The target is a phosphoribosyl-ATP pyrophosphatase from Planctomycetota, an enzyme of histidine biosynthesis. The site in question is formed mostly by helices, with a few loop residues, and mixes nonpolar and aromatic side chains with charges of both signs. The binder is a nanobody. Every structure and outcome described here is a computed prediction, not a measurement.

Target sequence: MESDSLEPTSEQSVGTVLGQLEDIISSRKTSDVDQSYTSKLFAGGVAKIGSKVTEEAEELVEAAANESDERVVSEAADLLYHVIVLLAHRDLTLDQVETTLAGRFGVSGLKEKASRK

Starting nanobody: QVQLQESGGGLVQAGDSLRLSCAASGRDFWEYDIGWFRQAPGKEREFVAGIDRFVGGTHYADFVKGRFTISRDNVKNTVYLQMNSLKPEDTAVYYCAALSKTLSLSRPENYDYWGQGTQVTVSS

Co-folded model of the target and the binder:
């Protein structure tokens, strides 16, 4: 059975689906013709994307305080989606975010094989 | 603010196929997840299929997986439900609905706007 959707691998590595999502988001940056939610966000620029990031962050905090675990996870996914769109708008990638975080840990070993010098 | 109109229903025989359409008018169709529900006589409205606005991810009720396919055309502001291998048990009024918040696609109470429905009748 073939699948071209956001399916995790059989190992279900953390980050694999976010990478797949990033690829989809990036493909929509250059196409007005699909009229998708993502392409409309890019057309609206930082103002539109940023308002969604702020909105989803507020909804995540509210969900964490007052709602179910399922809602918290759903709002976190929505926030991450919009953060990836914002990064892509500026031609930035999740790999650059990870590299920055890895530097803060002081543990190049965790990223050594992925980030070869 | 979005208005929905279903079409494509009708009378068919068991084993036949139908394609339902949900045409949206109004603004910002791209901001909604779309769900299909059905209601048979004497029963509660039940989830059939849904498609999200973010990546076009699809969700199906267990009873229709493999037979029905939902798809979305944002250029035409239309969502389709391809129904194959229809059974008499699929006889119902089929509704499309639009969901603006990030909530479960399977719960009818989460949806903001509803179409008027289209009748599907499957004879044995």
């Amino acid at each position: 059975m073939e699948s071209d959707s956001l399916e995790p691998t059989s190992e279900q590595s953390v980050g694999t689906v976010l990478g797949q999502l990033e690829d989809i988001i990036s493909s929509r940056k250059t196409s007005d013709v699909d009229q998708s939610y993502t392409s409309k966000l890019f057309a609206g620029g930082v103002a539109k994307i940023g308002s969604k990031v702020t909105e989803e962050a507020e909804e995540l905090v509210e969900a964490a305080a007052n709602e179910s675990d399922e809602r918290v996870v759903s709002e976190a996914a929505d926030l991450l989606y919009h953060v990836i769109v914002l990064l892509a708008h500026r031609d930035l990638t999740l790999d650059q975010v990870e590299t920055t975080l890895a530097g803060r840990f002081g543990v190049s070993g965790l990223k050594e094989k992925a980030s070869r010098k | 603010q979005v208005q929905l109109q279903e079409s494509g229903g009708g009378l068919v025989q068991a084993g036949d196929s139908l394609r339902l359409s949900c045409a949206a008018s109004g603004r910002d169709f791209w901001e909604y997840d779309i769900g299909w529900f059905r209601q048979a006589p004497g029963k509660e409205r039940e989830f059939v299929a849904g498609i999200d606005r973010f990546v076009g991810g699809t969700h199906y009720a267990d009873f229709v997986k493999g037979r029905f396919t939902i798809s979305r055309d944002n250029v035409k502001n239309t969502v389709y439900l391809q129904m194959n291998s229809l059974k008499p048990e699929d006889t119902a009024v089929y509704y499309c609905a639009a969901l603006s918040k990030t909530l479960s696609l399977s719960r009818p109470e989460n949806y903001d706007y509803w179409g008027q429905g289209t009748q599907v009748t499957v004879s044995s």

Residues are numbered sequentially along each chain, without an antibody numbering scheme. In the starting nanobody's CDR1, W30 rests against target Y37 and K40, while E31 touches Y37 and forms a salt bridge with target K48. In CDR2, R53 and F54 also meet Y37. F54 additionally contacts target Y81 and makes a backbone hydrogen bond with target R28, and its neighbour V55 lies against target I24. Framework residues N74 and V75 touch target Q35. In CDR3, T102 hydrogen-bonds with target R71 and D78, and L103 leans on that same arginine. Each mutant is made from, and compared with, the best design so far, called the reference.

The first mutant, V55G/K101N, is predicted to impair binding severely. In the reference, binder V55 covers target I24, whereas K101 in CDR3 has no stable partner. Glycine removes the nonpolar side chain and may loosen the loop, but the mutant cannot be placed reliably on the target, and the loss cannot be assigned to either edit.

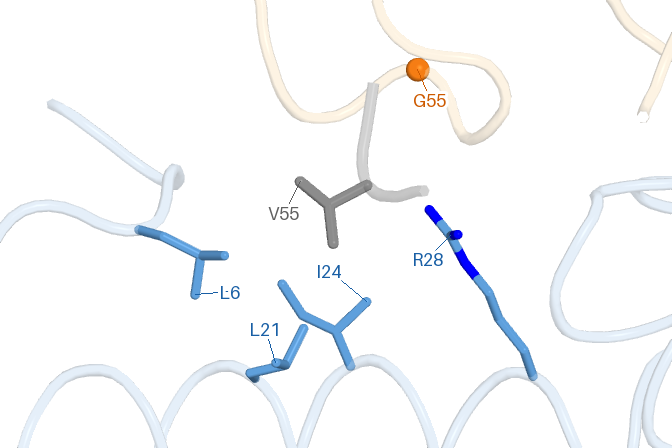
V55G overlaid on the reference pose near target L21, I24 and R28, with the old side chain gray, the new one orange and target residues blue. Dashes in these pictures mark polar contacts in a single prediction; the discussion ignores those that don't recur across predictions.

F54L/T102K leaves predicted affinity about where it was. Leucine in CDR2 keeps the phenylalanine's contacts with target R28, Y37 and Y81, and backbone hydrogen bonds appear between it and target T38 and between binder V55 and target R28. In CDR3, lysine gives up the threonine's hydrogen bond to target D78 but reaches target E56 for a salt bridge. Gains and losses may cancel, and neither edit is kept.

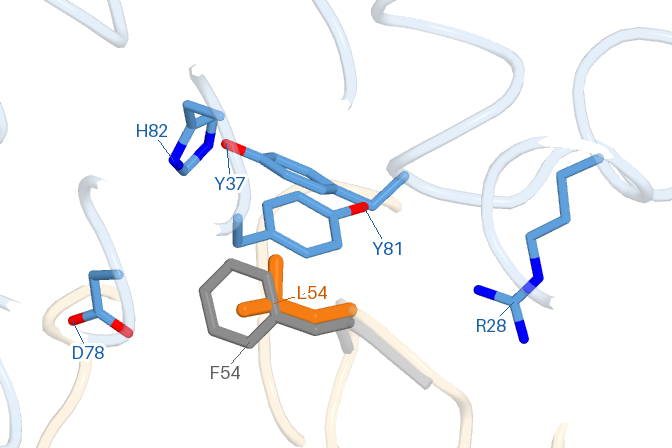
F54L among target R28, Y37, D78, Y81 and H82.

With E31D/R53E, predicted affinity falls sharply. Both original residues touch target Y37, and E31 also pairs with target K48. The shorter aspartate might fail to reach that lysine, and reversing the charge at position 53 puts a second acid beside Y37. Either explanation is tentative, since no dependable bound arrangement emerges.

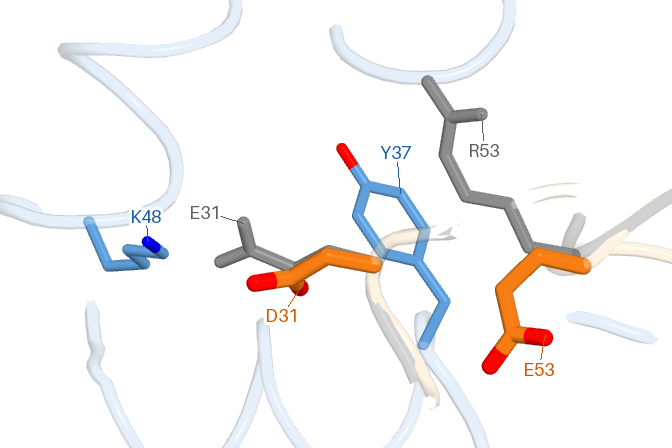
E31D/R53E overlaid on the reference pose, with target Y37 and K48.

R53N/T102S is predicted to be very harmful. Asparagine shortens the side chain that lies on target Y37, while serine keeps the threonine's hydroxyl but lacks its methyl group near target D78. Reduced packing in both loops is a plausible cause, although the mutant's position on the target is too uncertain to show it.

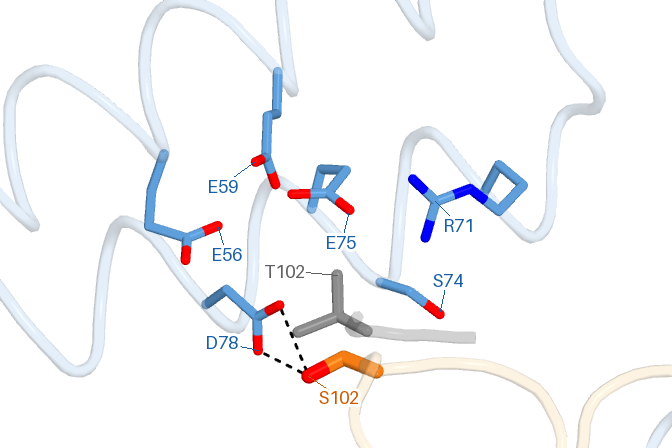
T102S with target R71, S74, E75 and D78 nearby.

The single edit G56D is predicted to improve binding. Glycine at this CDR2 position makes no lasting contact, but aspartate forms a salt bridge with target R28, which the loop already engages through F54. A backbone hydrogen bond also appears between binder T102 and target S74. The gain probably comes from adding a complementary charge without sacrificing an existing contact. This mutant becomes the reference.

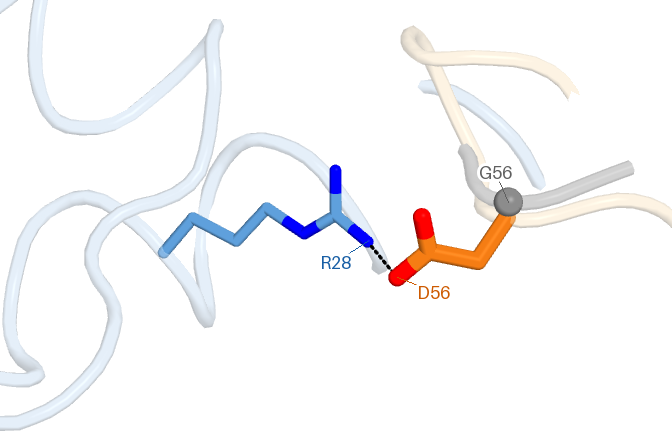
G56D beside target R28.

Predicted affinity falls with T102Y. The binder's threonine makes backbone hydrogen bonds with target R71 and S74 and a further hydrogen bond with D78. Tyrosine still touches S74 and D78 but makes none of these bonds. Its hydroxyl sits at the far end of a large ring, which seems a poor fit for so close an approach to the helix.

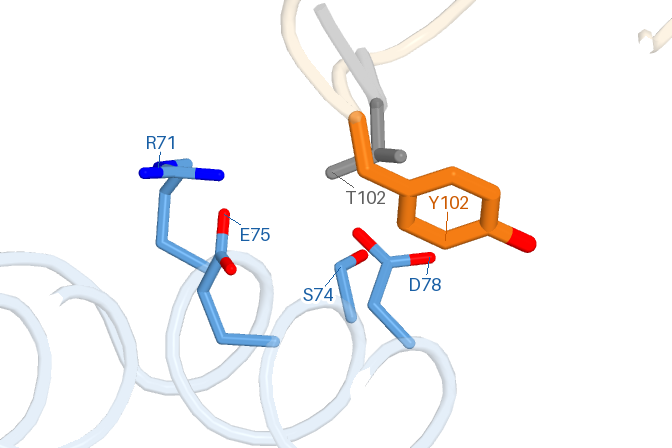
T102Y against target R71, S74, E75 and D78.

The mutant G57F/T102H is predicted to impair binding. Phenylalanine gives a previously unengaged CDR2 position a contact with target L6, and histidine retains the threonine's bonds to target S74 and D78 while losing the one to R71. The nanobody also shifts, and its E31 parts from target K48. The added nonpolar contact apparently fails to make up for these losses, though either edit could cause the movement.

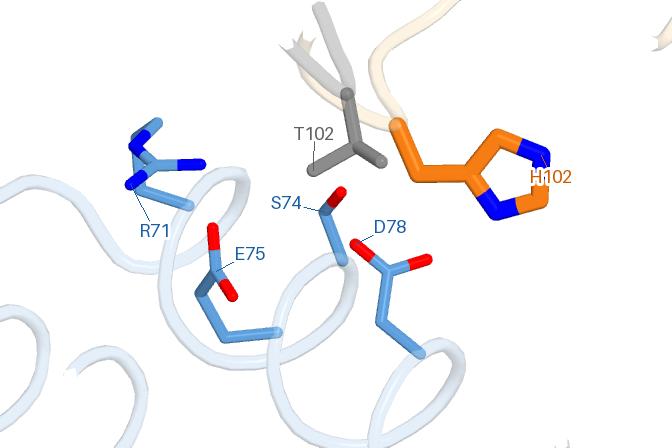
T102H alongside target R71, S74, E75 and D78.

D56Q is predicted to be harmful. The aspartate's salt bridge with target R28 gives way to glancing contacts between glutamine and target R28 and S36. Glutamine is polar but neutral, so the result suggests that the ability to hydrogen-bond does not replace the charge here.

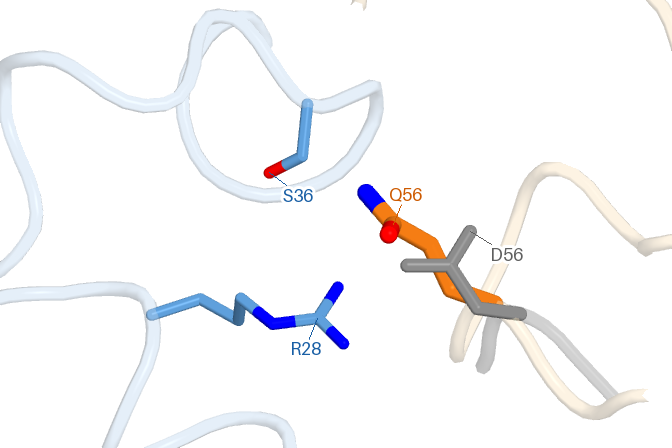
D56Q near target R28 and S36.

D56S also lowers predicted affinity. Serine only grazes target R28, where aspartate forms an ion pair. Since a short neutral side chain falls behind just as a longer one does, the missing carboxylate is a likelier explanation than size.

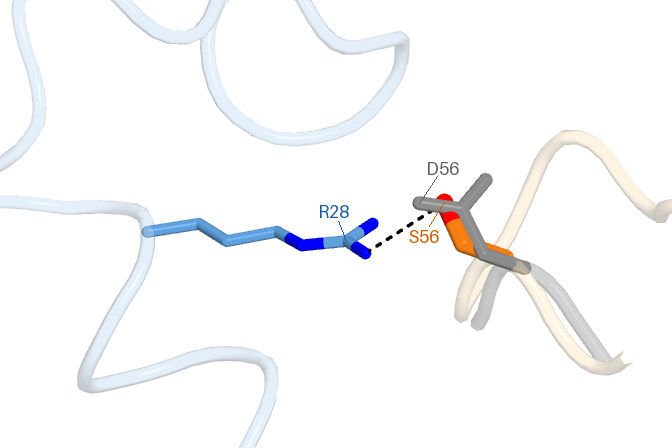
D56S next to target R28.

For V55D, the prediction is a large loss of affinity. The binder's valine makes a hydrophobic contact with target I24, and with aspartate no convincing complex is obtained. Although target R28 is nearby, a carboxylate here would presumably have to shed water against a nonpolar side chain. An acid that suits position 56 thus does not suit the residue just before it.

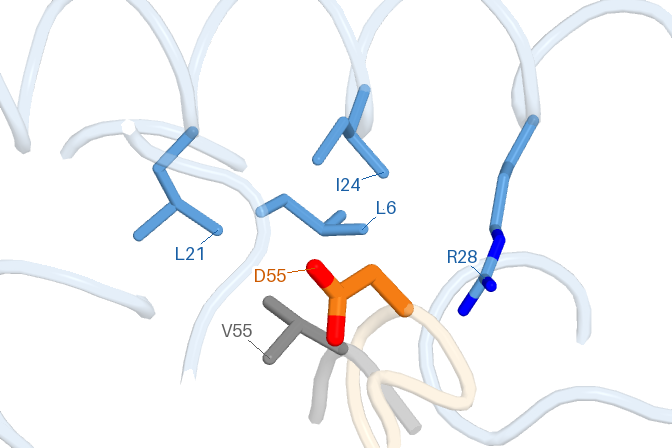
V55D with target L6, L21, I24 and R28.

T102N is predicted to be harmless, with no clear benefit. Like threonine, asparagine hydrogen-bonds with target R71, S74 and D78 and sits against D78. A compact polar residue seems able to preserve the network that tyrosine loses. The reference retains T102.

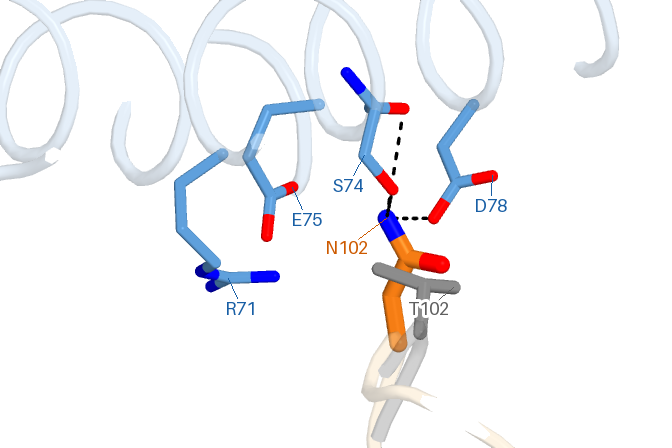
T102N facing target R71, S74, E75 and D78.

Predicted affinity drops steeply with R53G/L103F. Glycine removes the CDR2 side chain that meets target Y37, and phenylalanine replaces the CDR3 leucine that rests on target R71. The resulting structure is too uncertain for its contacts to be read. Each mutant so far that replaces binder R53 fares badly, but each carries a second edit, so the arginine's importance remains an inference.

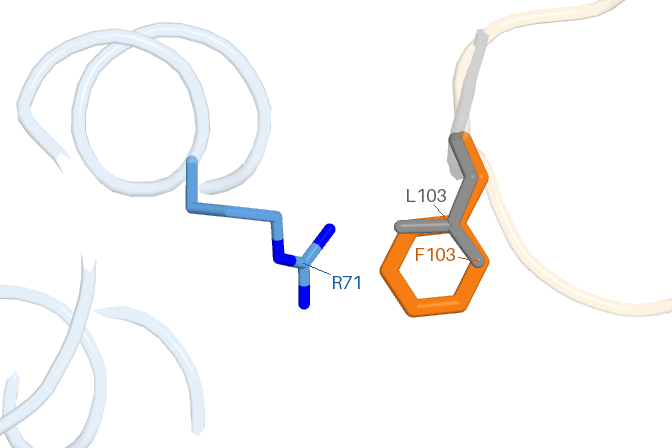
L103F overlaid on the reference pose, beside target R71.

D56Y is predicted to impair binding. Tyrosine brushes target R28, D34 and S36 without settling against them, and salt bridges are lost both at R28 and between binder E31 and target K48. As with glutamine and serine, a neutral side chain appears to be a poor substitute for the acid in this reference.

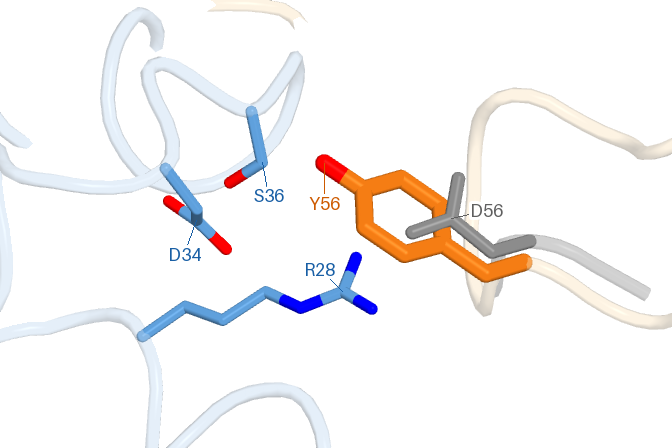
D56Y near target R28, D34 and S36.

With L103R, predicted affinity rises. Arginine lies along target R71 as leucine does, and it also forms a salt bridge with target E67, which binder K101 now pairs with too. The edit brings a positive charge close to R71, but the new ion pairs seem to outweigh any repulsion. Arginine's long side chain can offer packing and a charged tip at once. R103 joins D56 in the reference.

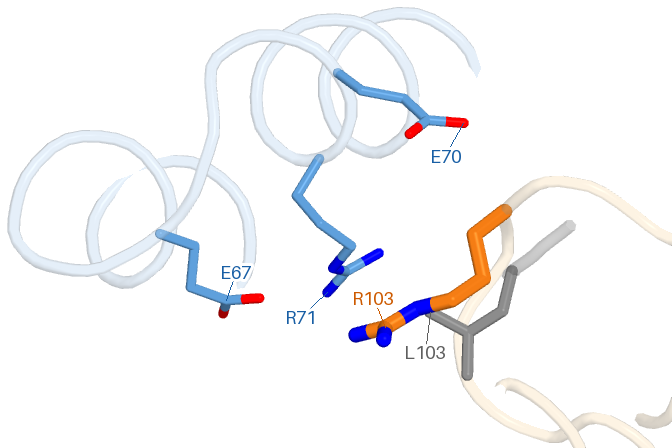
L103R with target E67, E70 and R71.

At the same position, R103F is predicted to be harmful. Phenylalanine maintains the contact with target R71, but neither it nor binder K101 pairs with target E67. A salt bridge that binder E31 makes with target K52 in the reference also disappears. Leucine and phenylalanine both supply packing, so arginine's advantage over them probably lies in its charge.

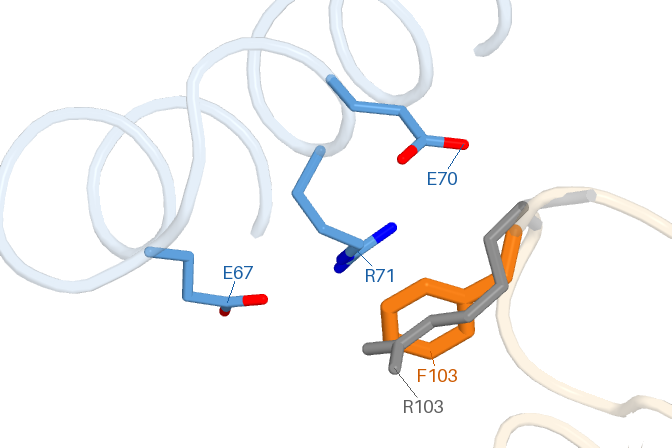
R103F beside target E67, E70 and R71.

The CDR2 mutant D52E/V55I is predicted to improve binding. Binder position 52 has no persistent contact with the target as either acid. Isoleucine keeps the valine's contact with target I24 and its backbone hydrogen bond with R28, while binder D56 loses its salt bridge to that arginine. These contacts do not explain the gain. Isoleucine may cover the nonpolar surface more fully, or glutamate may influence the loop's shape, but neither is tested alone. Both edits pass into the reference.

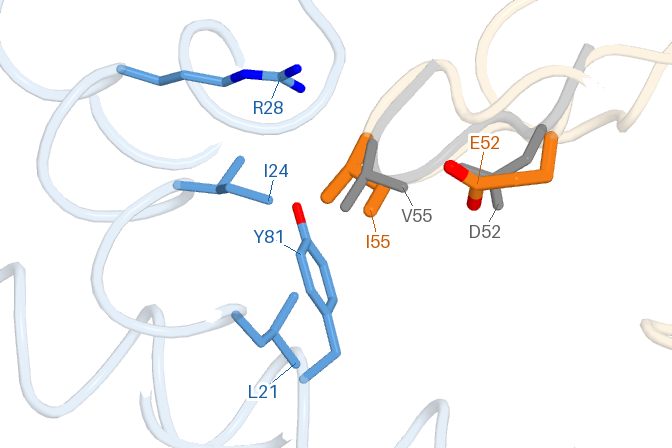
D52E/V55I with target L21, I24, R28 and Y81.

F54S brings a large fall in predicted affinity. In the current reference, the binder's phenylalanine nestles among target Y37, D78, Y81 and H82, with backbone hydrogen bonds to R28 and T38. Serine retains only the contacts with R28, Y37 and Y81. The nanobody moves, and its I55 loses hold of target I24 and R28. Binder E31 regains target K48, and binder R53 returns to target Y37 but approaches the like charge of K52. A bulky side chain at position 54 therefore seems to seat the whole loop.

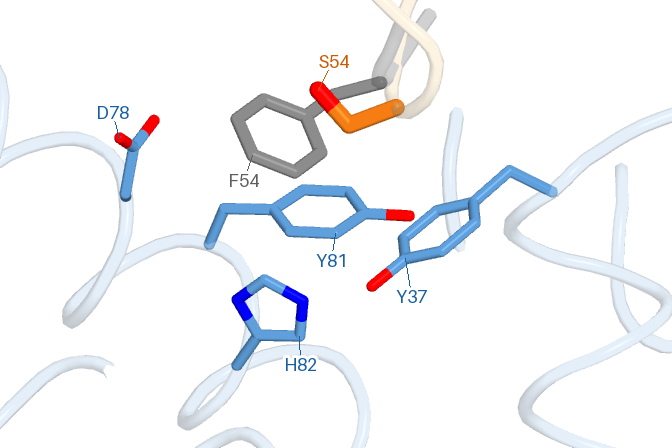
F54S among target Y37, D78, Y81 and H82.

F54Y makes little difference to predicted affinity. Tyrosine reproduces the phenylalanine's packing with target Y37, D78, Y81 and H82 and its backbone hydrogen bonds, although a salt bridge between binder R107 and target E70 is lost elsewhere. The site appears to accommodate the extra hydroxyl without profiting from it, and F54 stays.

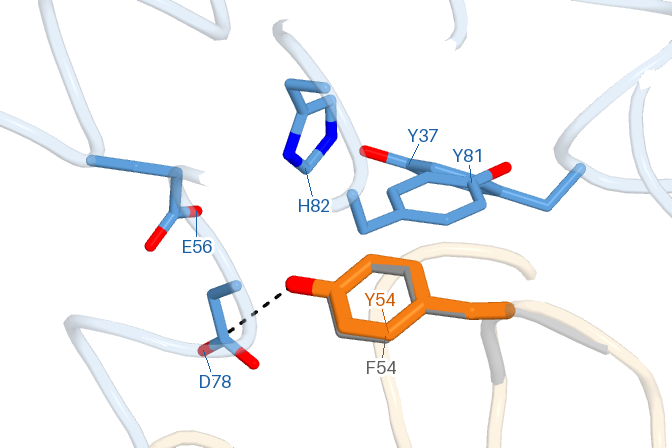
F54Y with target Y37, E56, D78, Y81 and H82.

The best design overall carries D52E/V55I/G56D/L103R. It is predicted to bind far better than the starting nanobody, and its interface is modelled with confidence.

Final nanobody: QVQLQESGGGLVQAGDSLRLSCAASGRDFWEYDIGWFRQAPGKEREFVAGIERFIDGTHYADFVKGRFTISRDNVKNTVYLQMNSLKPEDTAVYYCAALSKTRSLSRPENYDYWGQGTQVTVSS

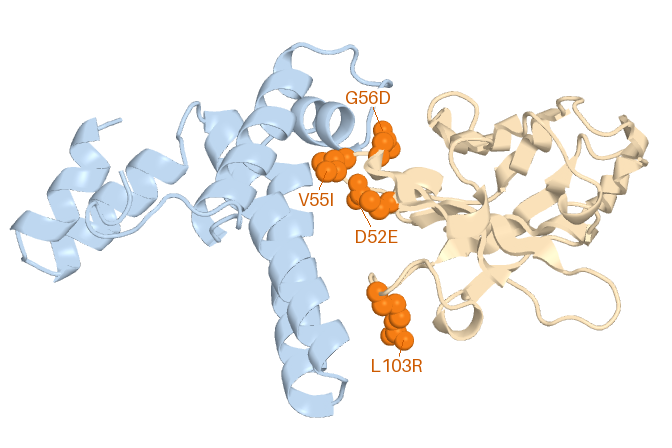
The final complex, with the target pale blue, the nanobody pale orange and the side chains that differ from the start as orange spheres.

Against this target, the predictions favor a nonpolar anchor in CDR2. Binder position 54 needs a substantial hydrophobic side chain against target Y37 and Y81: phenylalanine and tyrosine serve about equally, leucine is tolerated in a double mutant, and serine is very costly. Position 55 suits valine or isoleucine against target I24. At position 56, aspartate near target R28 is preferred to each neutral residue tried, although its salt bridge does not persist in the final design. Alongside this anchor, binder W30 covers target Y37 and K40, and binder E31 pairs with a target lysine, K52 in the final complex.

In CDR3, the predictions favor polar and charged contacts. Position 102 suits a compact hydrogen-bonding residue, threonine or asparagine, facing target R71, S74 and D78. Basic side chains complement the neighbouring acids, with binder K101 and R103 reaching target E67 and binder R107 reaching target E70. The changes to avoid are a small polar residue at 54, an acid at 55, an aromatic ring at 102 and loss of the positive charge at 103. Glycine at 55 and replacement of R53 also look risky, though the evidence for both comes only from combined edits.